Interviewer: The target is the BRCT domain of DNA ligase from Campylobacter curvus.

Target sequence: ITQNAFSGKSVVITGTLSRPRDEIKAELEGYGAKVVGSVSKKTDFVLAGSNAGSKLQKAVELGVRVIDEGEFERLKLEI

Starting nanobody, numbered sequentially along the chain: QVQLVETGGGLVQAGGSLRLSCVASGGTSSIQLIGWFRQAPGKERDFVAGINWKYGSTYYQDSVKGRFTISRDNAKNTVYLQMNSLKPEDTAVYYCKALANDEYDPSIEIYVWGRGTLVTVSS

This is the structural model for those sequences.
């Protein structure tokens, strides 16, 4: 069984990314994540780009892990 | 398949600079990401810096931000790690790693490591 940081995780994408959002969404889904539209206590992490708005603030309020685009790319390389 | 060879390691005084090179060969159009990892004696292999092959975006471990710069030369299929303001704690074997797609079945992702290059930073 191949384990990675994304498998079985629920993820919200917010803010401006350096790569097309749909490409990043497809990669997350290919690693076994569910990309969802709203941040809740069940969200495993938020992938936040620049100028992230209310979804980032909601993640902070709920104590949901926040990663940036660089950490996303690093986690892929660490698999 | 993609192959990686690191060069440029050596002995350098604290505060000094060193530039590592990672030359990629074989199916290089299939590379998605290349990065540098390092392993100090008795420690796990730790991420240092990475670059997205297609988009050129870079990312760094916090402890090296501002001191290390990753870059690439597309014509030479080479990724560089410029290491400035070196500290004794930067002493490690530095490995290049790539995430690529298999040449025969592009739906398969593969990870490739180089053999490593030793960097020793003396006080």
């Amino acid at each position: 069984i191949t384990q990675n940081a994304f498998s079985g995780k629920s993820v919200v994408i917010t803010g401006t990314l350096s790569r097309p959002r749909d490409e990043i969404k497809a990669e997350l889904e290919g690693y076994g994540a569910k990309v969802v539209g709203s941040v809740s206590k069940k969200t495993d992490f938020v992938l936040a780009g620049s100028n992230a708005g209310s979804k980032l603030q909601k993640a902070v309020e709920l104590g949901v892990r926040v990663i940036d685009e660089g950490e996303f790319e690093r986690l892929k390389l660490e698999i | 398949q993609v192959q990686l060879v690191e060069t440029g390691g050596g002995l350098v005084q604290a505060g000094g600079s060193l530039r590592l090179s990672c030359v990629a060969s074989g199916g290089t159009s299939s590379i998605q990401l290349i990065g540098w990892f390092r392993q100090a004696p008795g420690k796990e292999r730790d991420f240092v810096a990475g670059i997205n092959w297609k988009y050129g975006s870079t990312y760094y471990q916090d402890s090296v931000k501002g001191r290390f710069t990753i870059s690439r030369d597309n014509a030479k299929n080479t990724v560089y790690l410029q290491m400035n303001s070196l500290k004794p704690e930067d002493t490690a074997v530095y490995y290049c790693k790539a995430l690529a797609n298999d040449e025969y079945d592009p739906s398969i992702e593969i990870y490739v490591w180089g053999r490593g290059t030793l960097v020793t930073v003396s006080s």

Designer: Every structure and binding outcome here is a computed prediction, not a measurement.

Interviewer: What does the binder mutation Y111Q do?

Designer: Y111, in CDR3, hydrogen-bonds to the backbone of target K76 and rests against I79. The mutant underperforms the starting design, our baseline, in silico. Glutamine only grazes target T2, K76, L77 and I79, and binder K97 loses its packing against target L77. The aromatic ring probably helps seat this part of the loop.

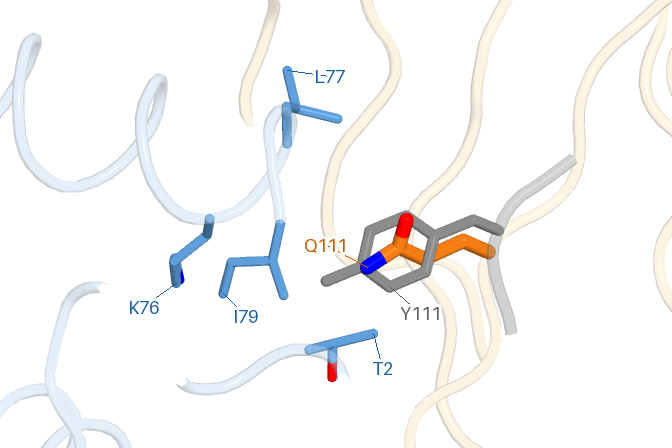
Y111Q, with the old side chain gray, the new one orange, and target T2, K76, L77 and I79 blue. Here and below, any dashes link polar atoms that lie close in one sampled model; a bond that most other predictions lack is treated as absent in the text.

Interviewer: What about S57N/L99F?

Designer: S57 in CDR2 has no consistent contact, while L99 in CDR3 brushes target Y31, K76 and L77. Predicted binding is greatly reduced, and the mutant cannot be placed reliably. Phenylalanine may be too bulky here, though the two mutations cannot be separated.

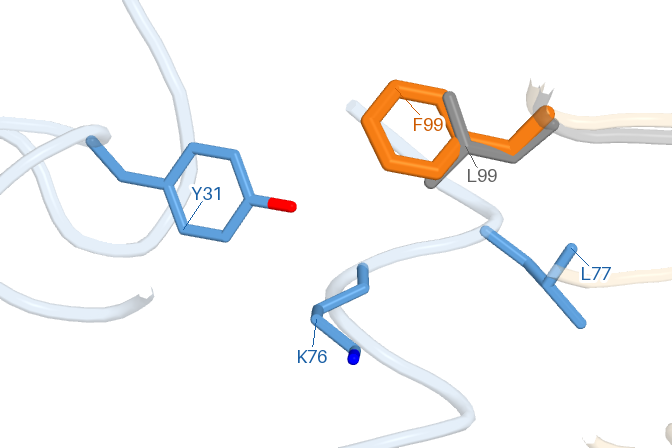
L99F beside target Y31, K76 and L77.

Interviewer: And L33I/G35E, both in CDR1?

Designer: L33 lies against E73, K76 and L77 on a target helix, and G35 just reaches that same L77. The pair underperforms badly in silico, with no dependable bound arrangement. Glutamate might force a charge against the target's leucine, while isoleucine's branching near the backbone could alter the fit.

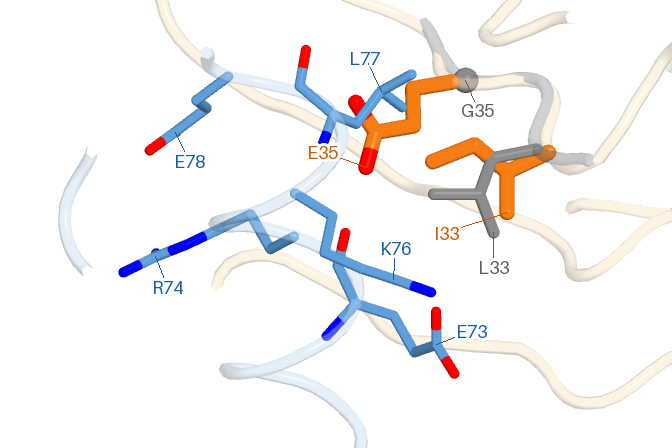
L33I/G35E laid onto the baseline pose, with target E73, R74, K76, L77 and E78.

Interviewer: What happens when E109K reverses a charge?

Designer: E109 in CDR3 leans on target Y31 and hydrogen-bonds to it. Predicted binding is reduced. The new contacts are uncertain, but lysine cannot accept a hydrogen bond from a tyrosine hydroxyl as glutamate can, which may contribute.

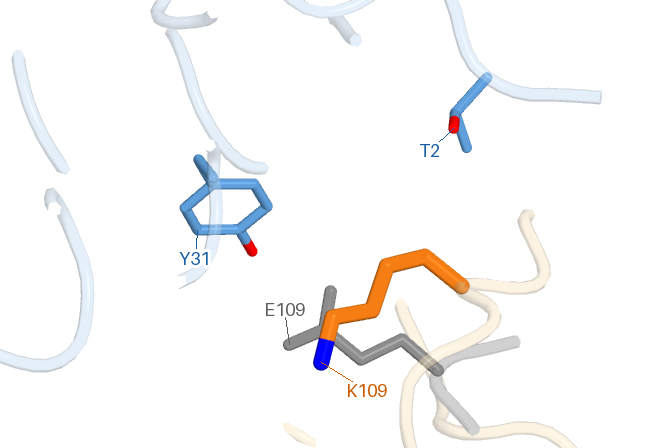
E109K with target T2 and Y31.

Interviewer: How does Y55W/Y111N fare?

Designer: Y55 in CDR2 lies against target R19 and hydrogen-bonds to E23, while binder Y111 engages the target's K76 backbone and I79. This mutant underperforms by a wide margin in silico, and its placement is unresolved. Tryptophan lacks tyrosine's hydroxyl and asparagine lacks its reach, so either could be responsible.

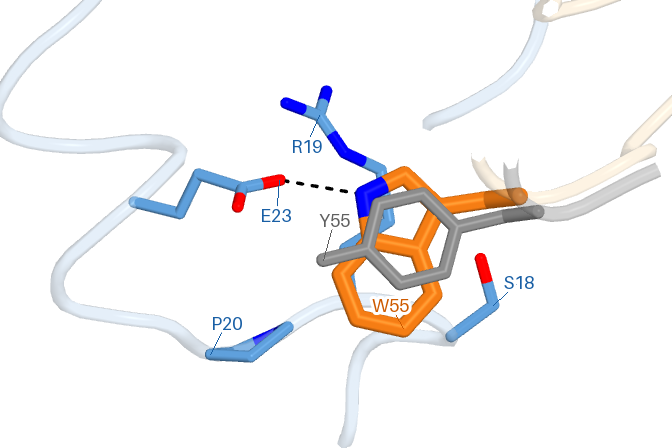
Y55W near target S18, R19, P20 and E23.

Interviewer: What does K97I do?

Designer: K97 in CDR3 sits against target L77 and hydrogen-bonds to its backbone. Predicted binding is sharply reduced, with no trustworthy model of the complex. Backbone carbonyls near a helix end often have room for a hydrogen-bond donor, so lysine's long reach and amino group probably suit this spot. Isoleucine offers neither.

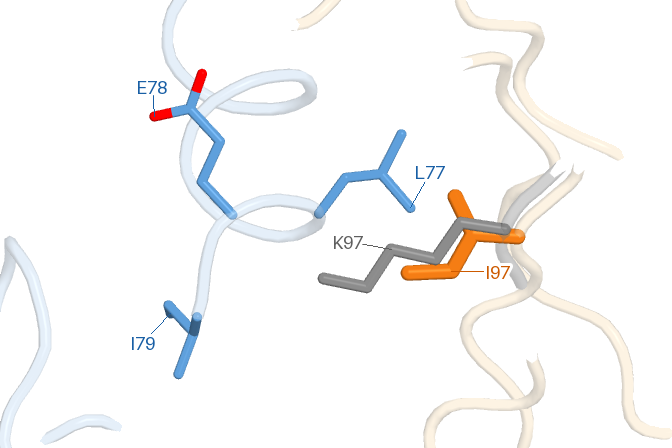
K97I with target L77, E78 and I79.

Interviewer: And E109W?

Designer: This replaces the glutamate bonded to target Y31, and the mutant underperforms heavily in silico. No clear binding mode emerges. Two aromatic rings can stack, but tryptophan apparently does not make up for the polar contact here.

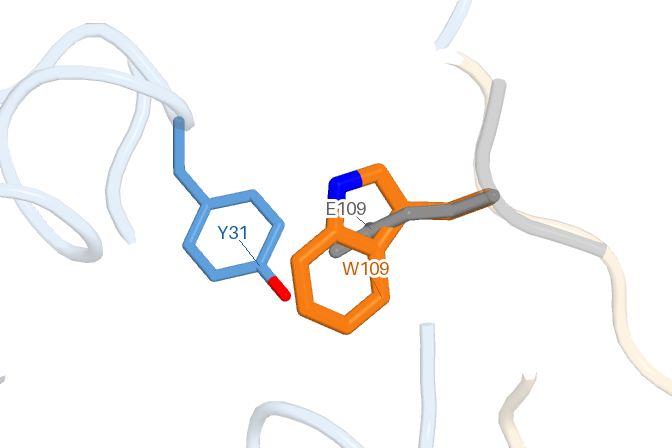
E109W laid onto the baseline pose beside target Y31.

Interviewer: What about Y59N/E109K?

Designer: Y59 in CDR2 covers target G70, E73 and R74, and binder E109 pairs with target Y31. Predicted binding is essentially unchanged, so the baseline stays. N59 hydrogen-bonds to the target's G70 backbone and nestles against G70 and R74. Binder K109 only skims target Y31, while binder N52 gains a hydrogen bond to target E73. Since E109K alone underperforms, Y59N seems to compensate, perhaps through those new bonds.

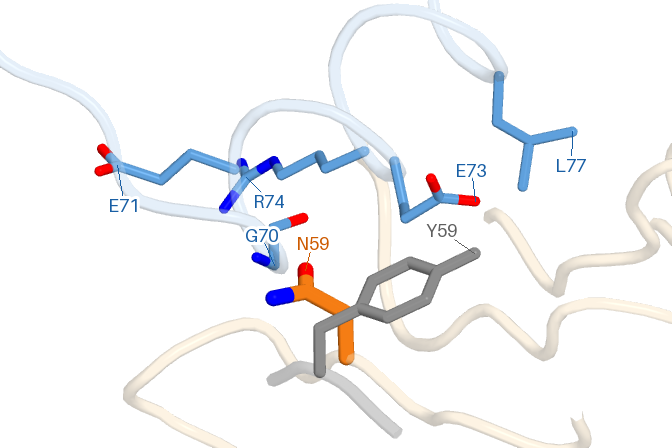
Y59N with target G70, E71, E73, R74 and L77.

Interviewer: How does E109N compare with the baseline?

Designer: The glutamate contacting target Y31 becomes a neutral amide, and predicted binding is reduced. The geometry is too uncertain to assign contacts. Asparagine can form hydrogen bonds, but may lack the length or charge this one needs.

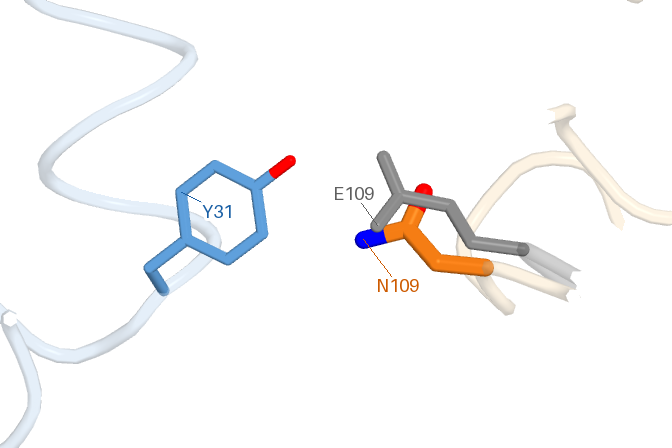
E109N next to target Y31.

Interviewer: What comes of Y55P?

Designer: Y55 is the tyrosine touching target R19 and E23. With proline there, the mutant underperforms severely in silico and has no reliable placement. Proline restricts the backbone and removes its amide hydrogen, so it may distort CDR2.

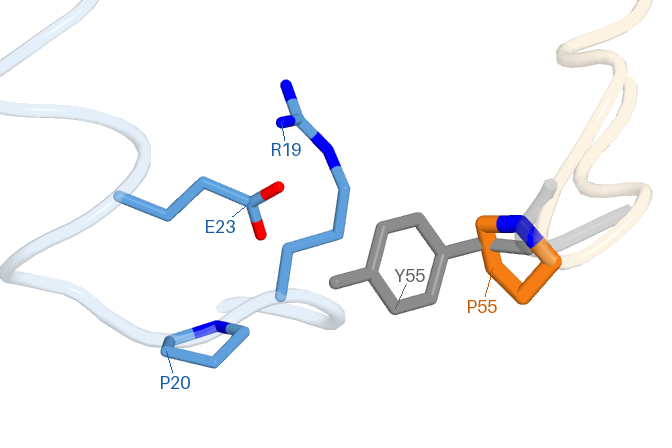
Y55P with target R19, P20 and E23.

Interviewer: And L33I/Y55T?

Designer: L33 meets target E73, K76 and L77, and Y55 meets target R19 and E23. Predicted binding is reduced. I33 keeps the same partners, while T55 makes no lasting contact. Binder N52 gains a hydrogen bond to target E73, and binder L99 settles against target K76. These contacts do not clearly explain the decline, and neither mutation is isolated.

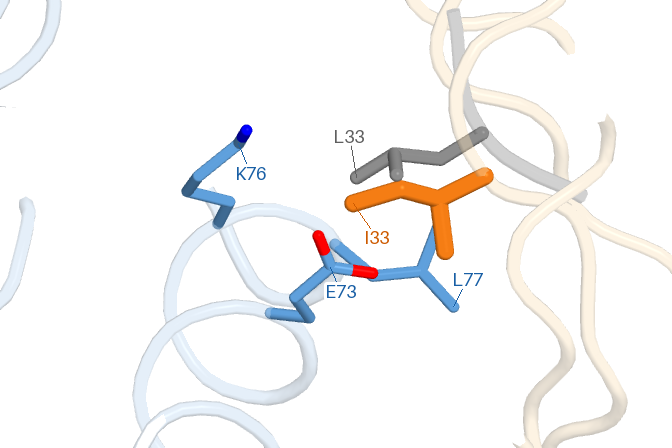
L33I against target E73, K76 and L77.

Interviewer: What does N52S do?

Designer: In the baseline, N52 of CDR2 only brushes target R19 and E73. Even so, the mutant strongly underperforms in silico, and its interface is undetermined. Asparagine bonds to target E73 in some other mutants, so perhaps serine is too short to reach that partner.

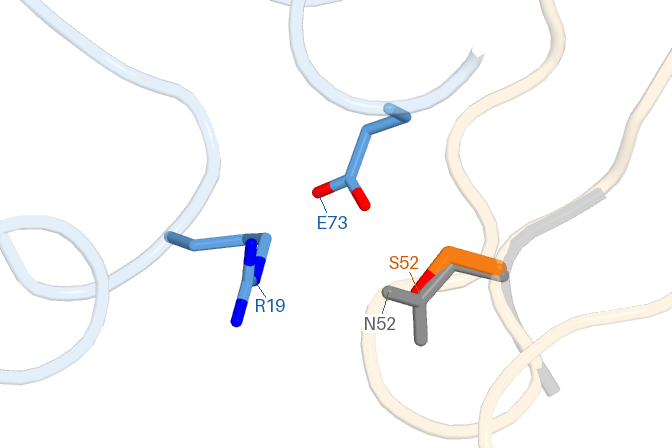
N52S laid onto the baseline pose, with target R19 and E73.

Interviewer: What about L99G/E109D in CDR3?

Designer: L99 lightly contacts target Y31, K76 and L77, and E109 bonds to that same Y31. Predicted binding is much reduced, leaving no credible bound structure. Glycine removes hydrophobic surface and may loosen the loop, while aspartate keeps the charge but shortens its reach. Either could matter.

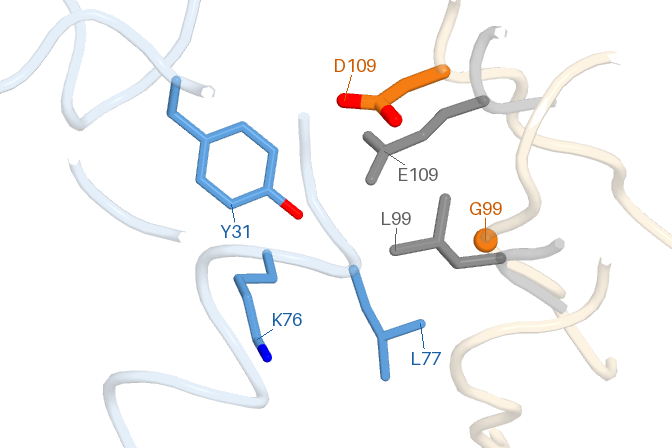
L99G/E109D with target Y31, K76 and L77.

Interviewer: How does G35L fare?

Designer: G35 makes only glancing contact with target L77. The mutant underperforms drastically in silico and cannot be positioned with confidence. Both leucine and, in a double mutant, glutamate fare poorly here, which suggests there is little room for a large side chain.

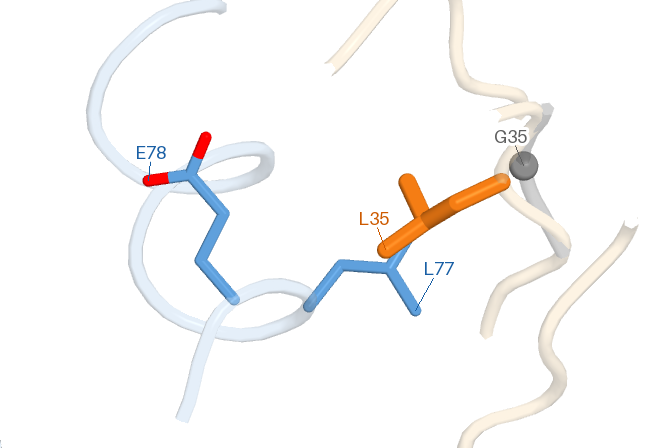
G35L laid onto the baseline pose near target L77 and E78.

Interviewer: And Y55W/E109T?

Designer: The original residues hydrogen-bond to target E23 and Y31 respectively, and Y55 also leans on target R19. Predicted binding is steeply reduced, with no well-defined complex. Threonine may fall short of its partner and tryptophan may crowd CDR2, but their shares are unknown.

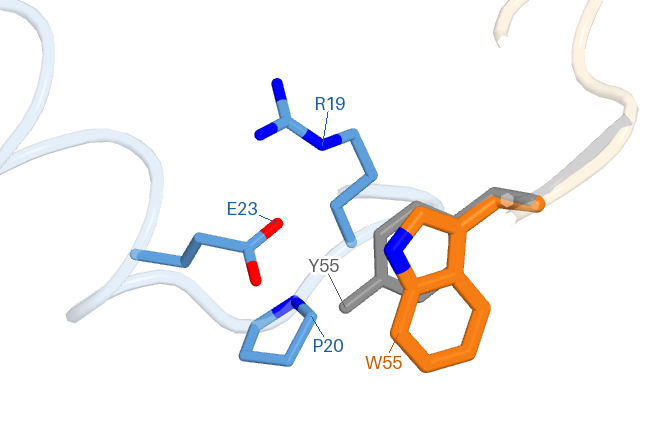
Y55W laid onto the baseline pose, with target R19, P20 and E23.

Interviewer: What happens with K54R/Y55S?

Designer: K54 in CDR2 has no persistent contact, while Y55 touches target R19 and E23. The mutant outperforms the baseline in silico, and both mutations carry forward. Neither new residue holds onto the target, but binder N52 gains a hydrogen bond to target E73, and binder L99 rests against target K76. A smaller residue at 55 might let the binder settle onto the helix. However, L33I/Y55T gains the same contacts and underperforms, so they are not a full explanation, and neither mutation can take sole credit.

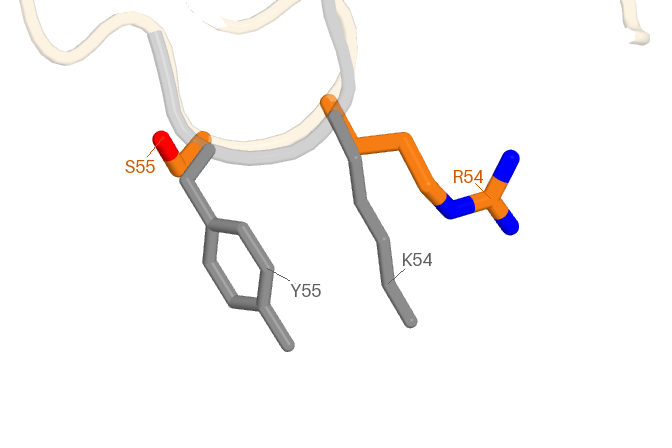
K54R/Y55S with the old binder laid onto the new pose and no target residue close enough to draw.

Interviewer: What does Y59F do on that baseline?

Designer: Y59 lies across target G70, E73 and R74. Predicted binding is improved, and this mutant becomes the baseline. Phenylalanine keeps the same partners, so the contacts alone do not explain the gain. The target's glycine probably leaves a flat patch that suits a ring, where tyrosine's hydroxyl may pay a cost for shedding water without gaining a bond.

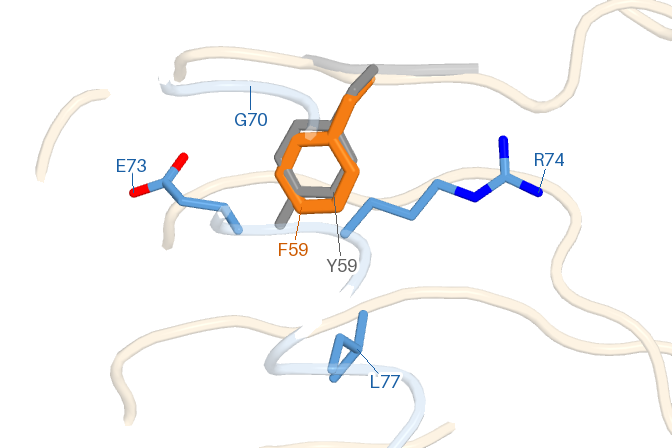
Y59F with target G70, E73, R74 and L77.

Interviewer: And F59N/E109L?

Designer: F59 covers target G70, E73 and R74, and binder E109 bonds to target Y31. The mutant underperforms the baseline by far in silico. N59 hydrogen-bonds to the target's G70 backbone but packs only against R74, and binder L109 hardly reaches target Y31. Binder Q32 loses a hydrogen bond to target K76, and binder K97 and Y111 lose their packing against target L77. The pair seems to loosen the wider interface, though asparagine is tolerated in Y59N/E109K and cannot be blamed alone.

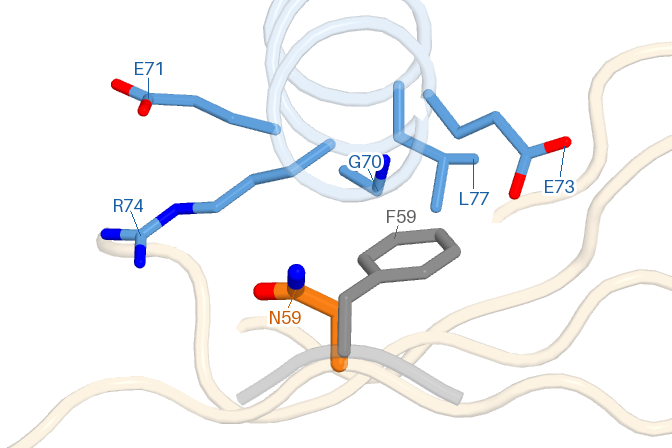
F59N with target G70, E71, E73, R74 and L77.

Interviewer: Which design comes out best overall?

Designer: The one carrying K54R/Y55S/Y59F. Its predicted binding is greatly improved over the start, with moderate confidence in the modelled interface.

Its sequence is: QVQLVETGGGLVQAGGSLRLSCVASGGTSSIQLIGWFRQAPGKERDFVAGINWRSGSTFYQDSVKGRFTISRDNAKNTVYLQMNSLKPEDTAVYYCKALANDEYDPSIEIYVWGRGTLVTVSS

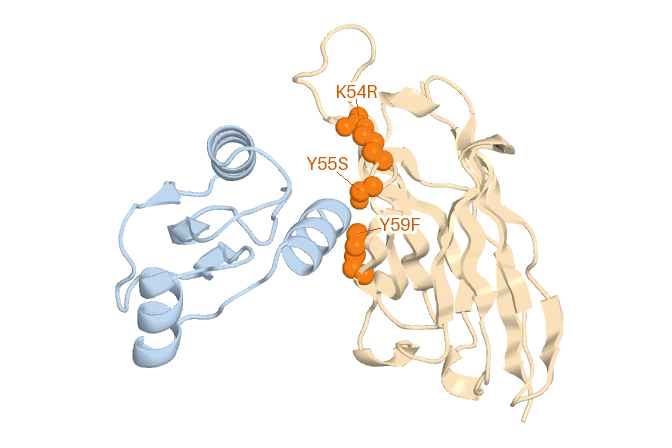
The final complex, with the target pale blue, the binder pale orange, and the K54R/Y55S/Y59F side chains as orange spheres.

Interviewer: What does this target want from a binder?

Designer: The predictions favor hydrophobic cover over the target's helical stretch from G70 to E78. Binder L33 and framework F37 meet target L77, framework F47 meets target R74 and E78, and binder L99 meets target K76. At binder position 59, phenylalanine is preferred to tyrosine over target G70, E73 and R74. The framework residues are never mutated, so their role rests on modelled contacts alone.

Around that patch, the predictions favor polar groups with enough reach. Binder K97 bonds to the backbone of target L77 and I79, and binder Y111 to the backbone of target K76. Binder N52, E109 and Q32 bond to target E73, Y31 and K76 respectively. Contact with target R19 and E23 appears dispensable, at least with arginine and serine together at binder positions 54 and 55.

On the binder, the predictions argue against bulk at 35, proline at 55, a shorter residue at 52, and giving up the donor at 97, the glutamate at 109 or the tyrosine at 111. They also urge care with residues like G35 and N52, whose faint starting contacts do not make them safe to replace.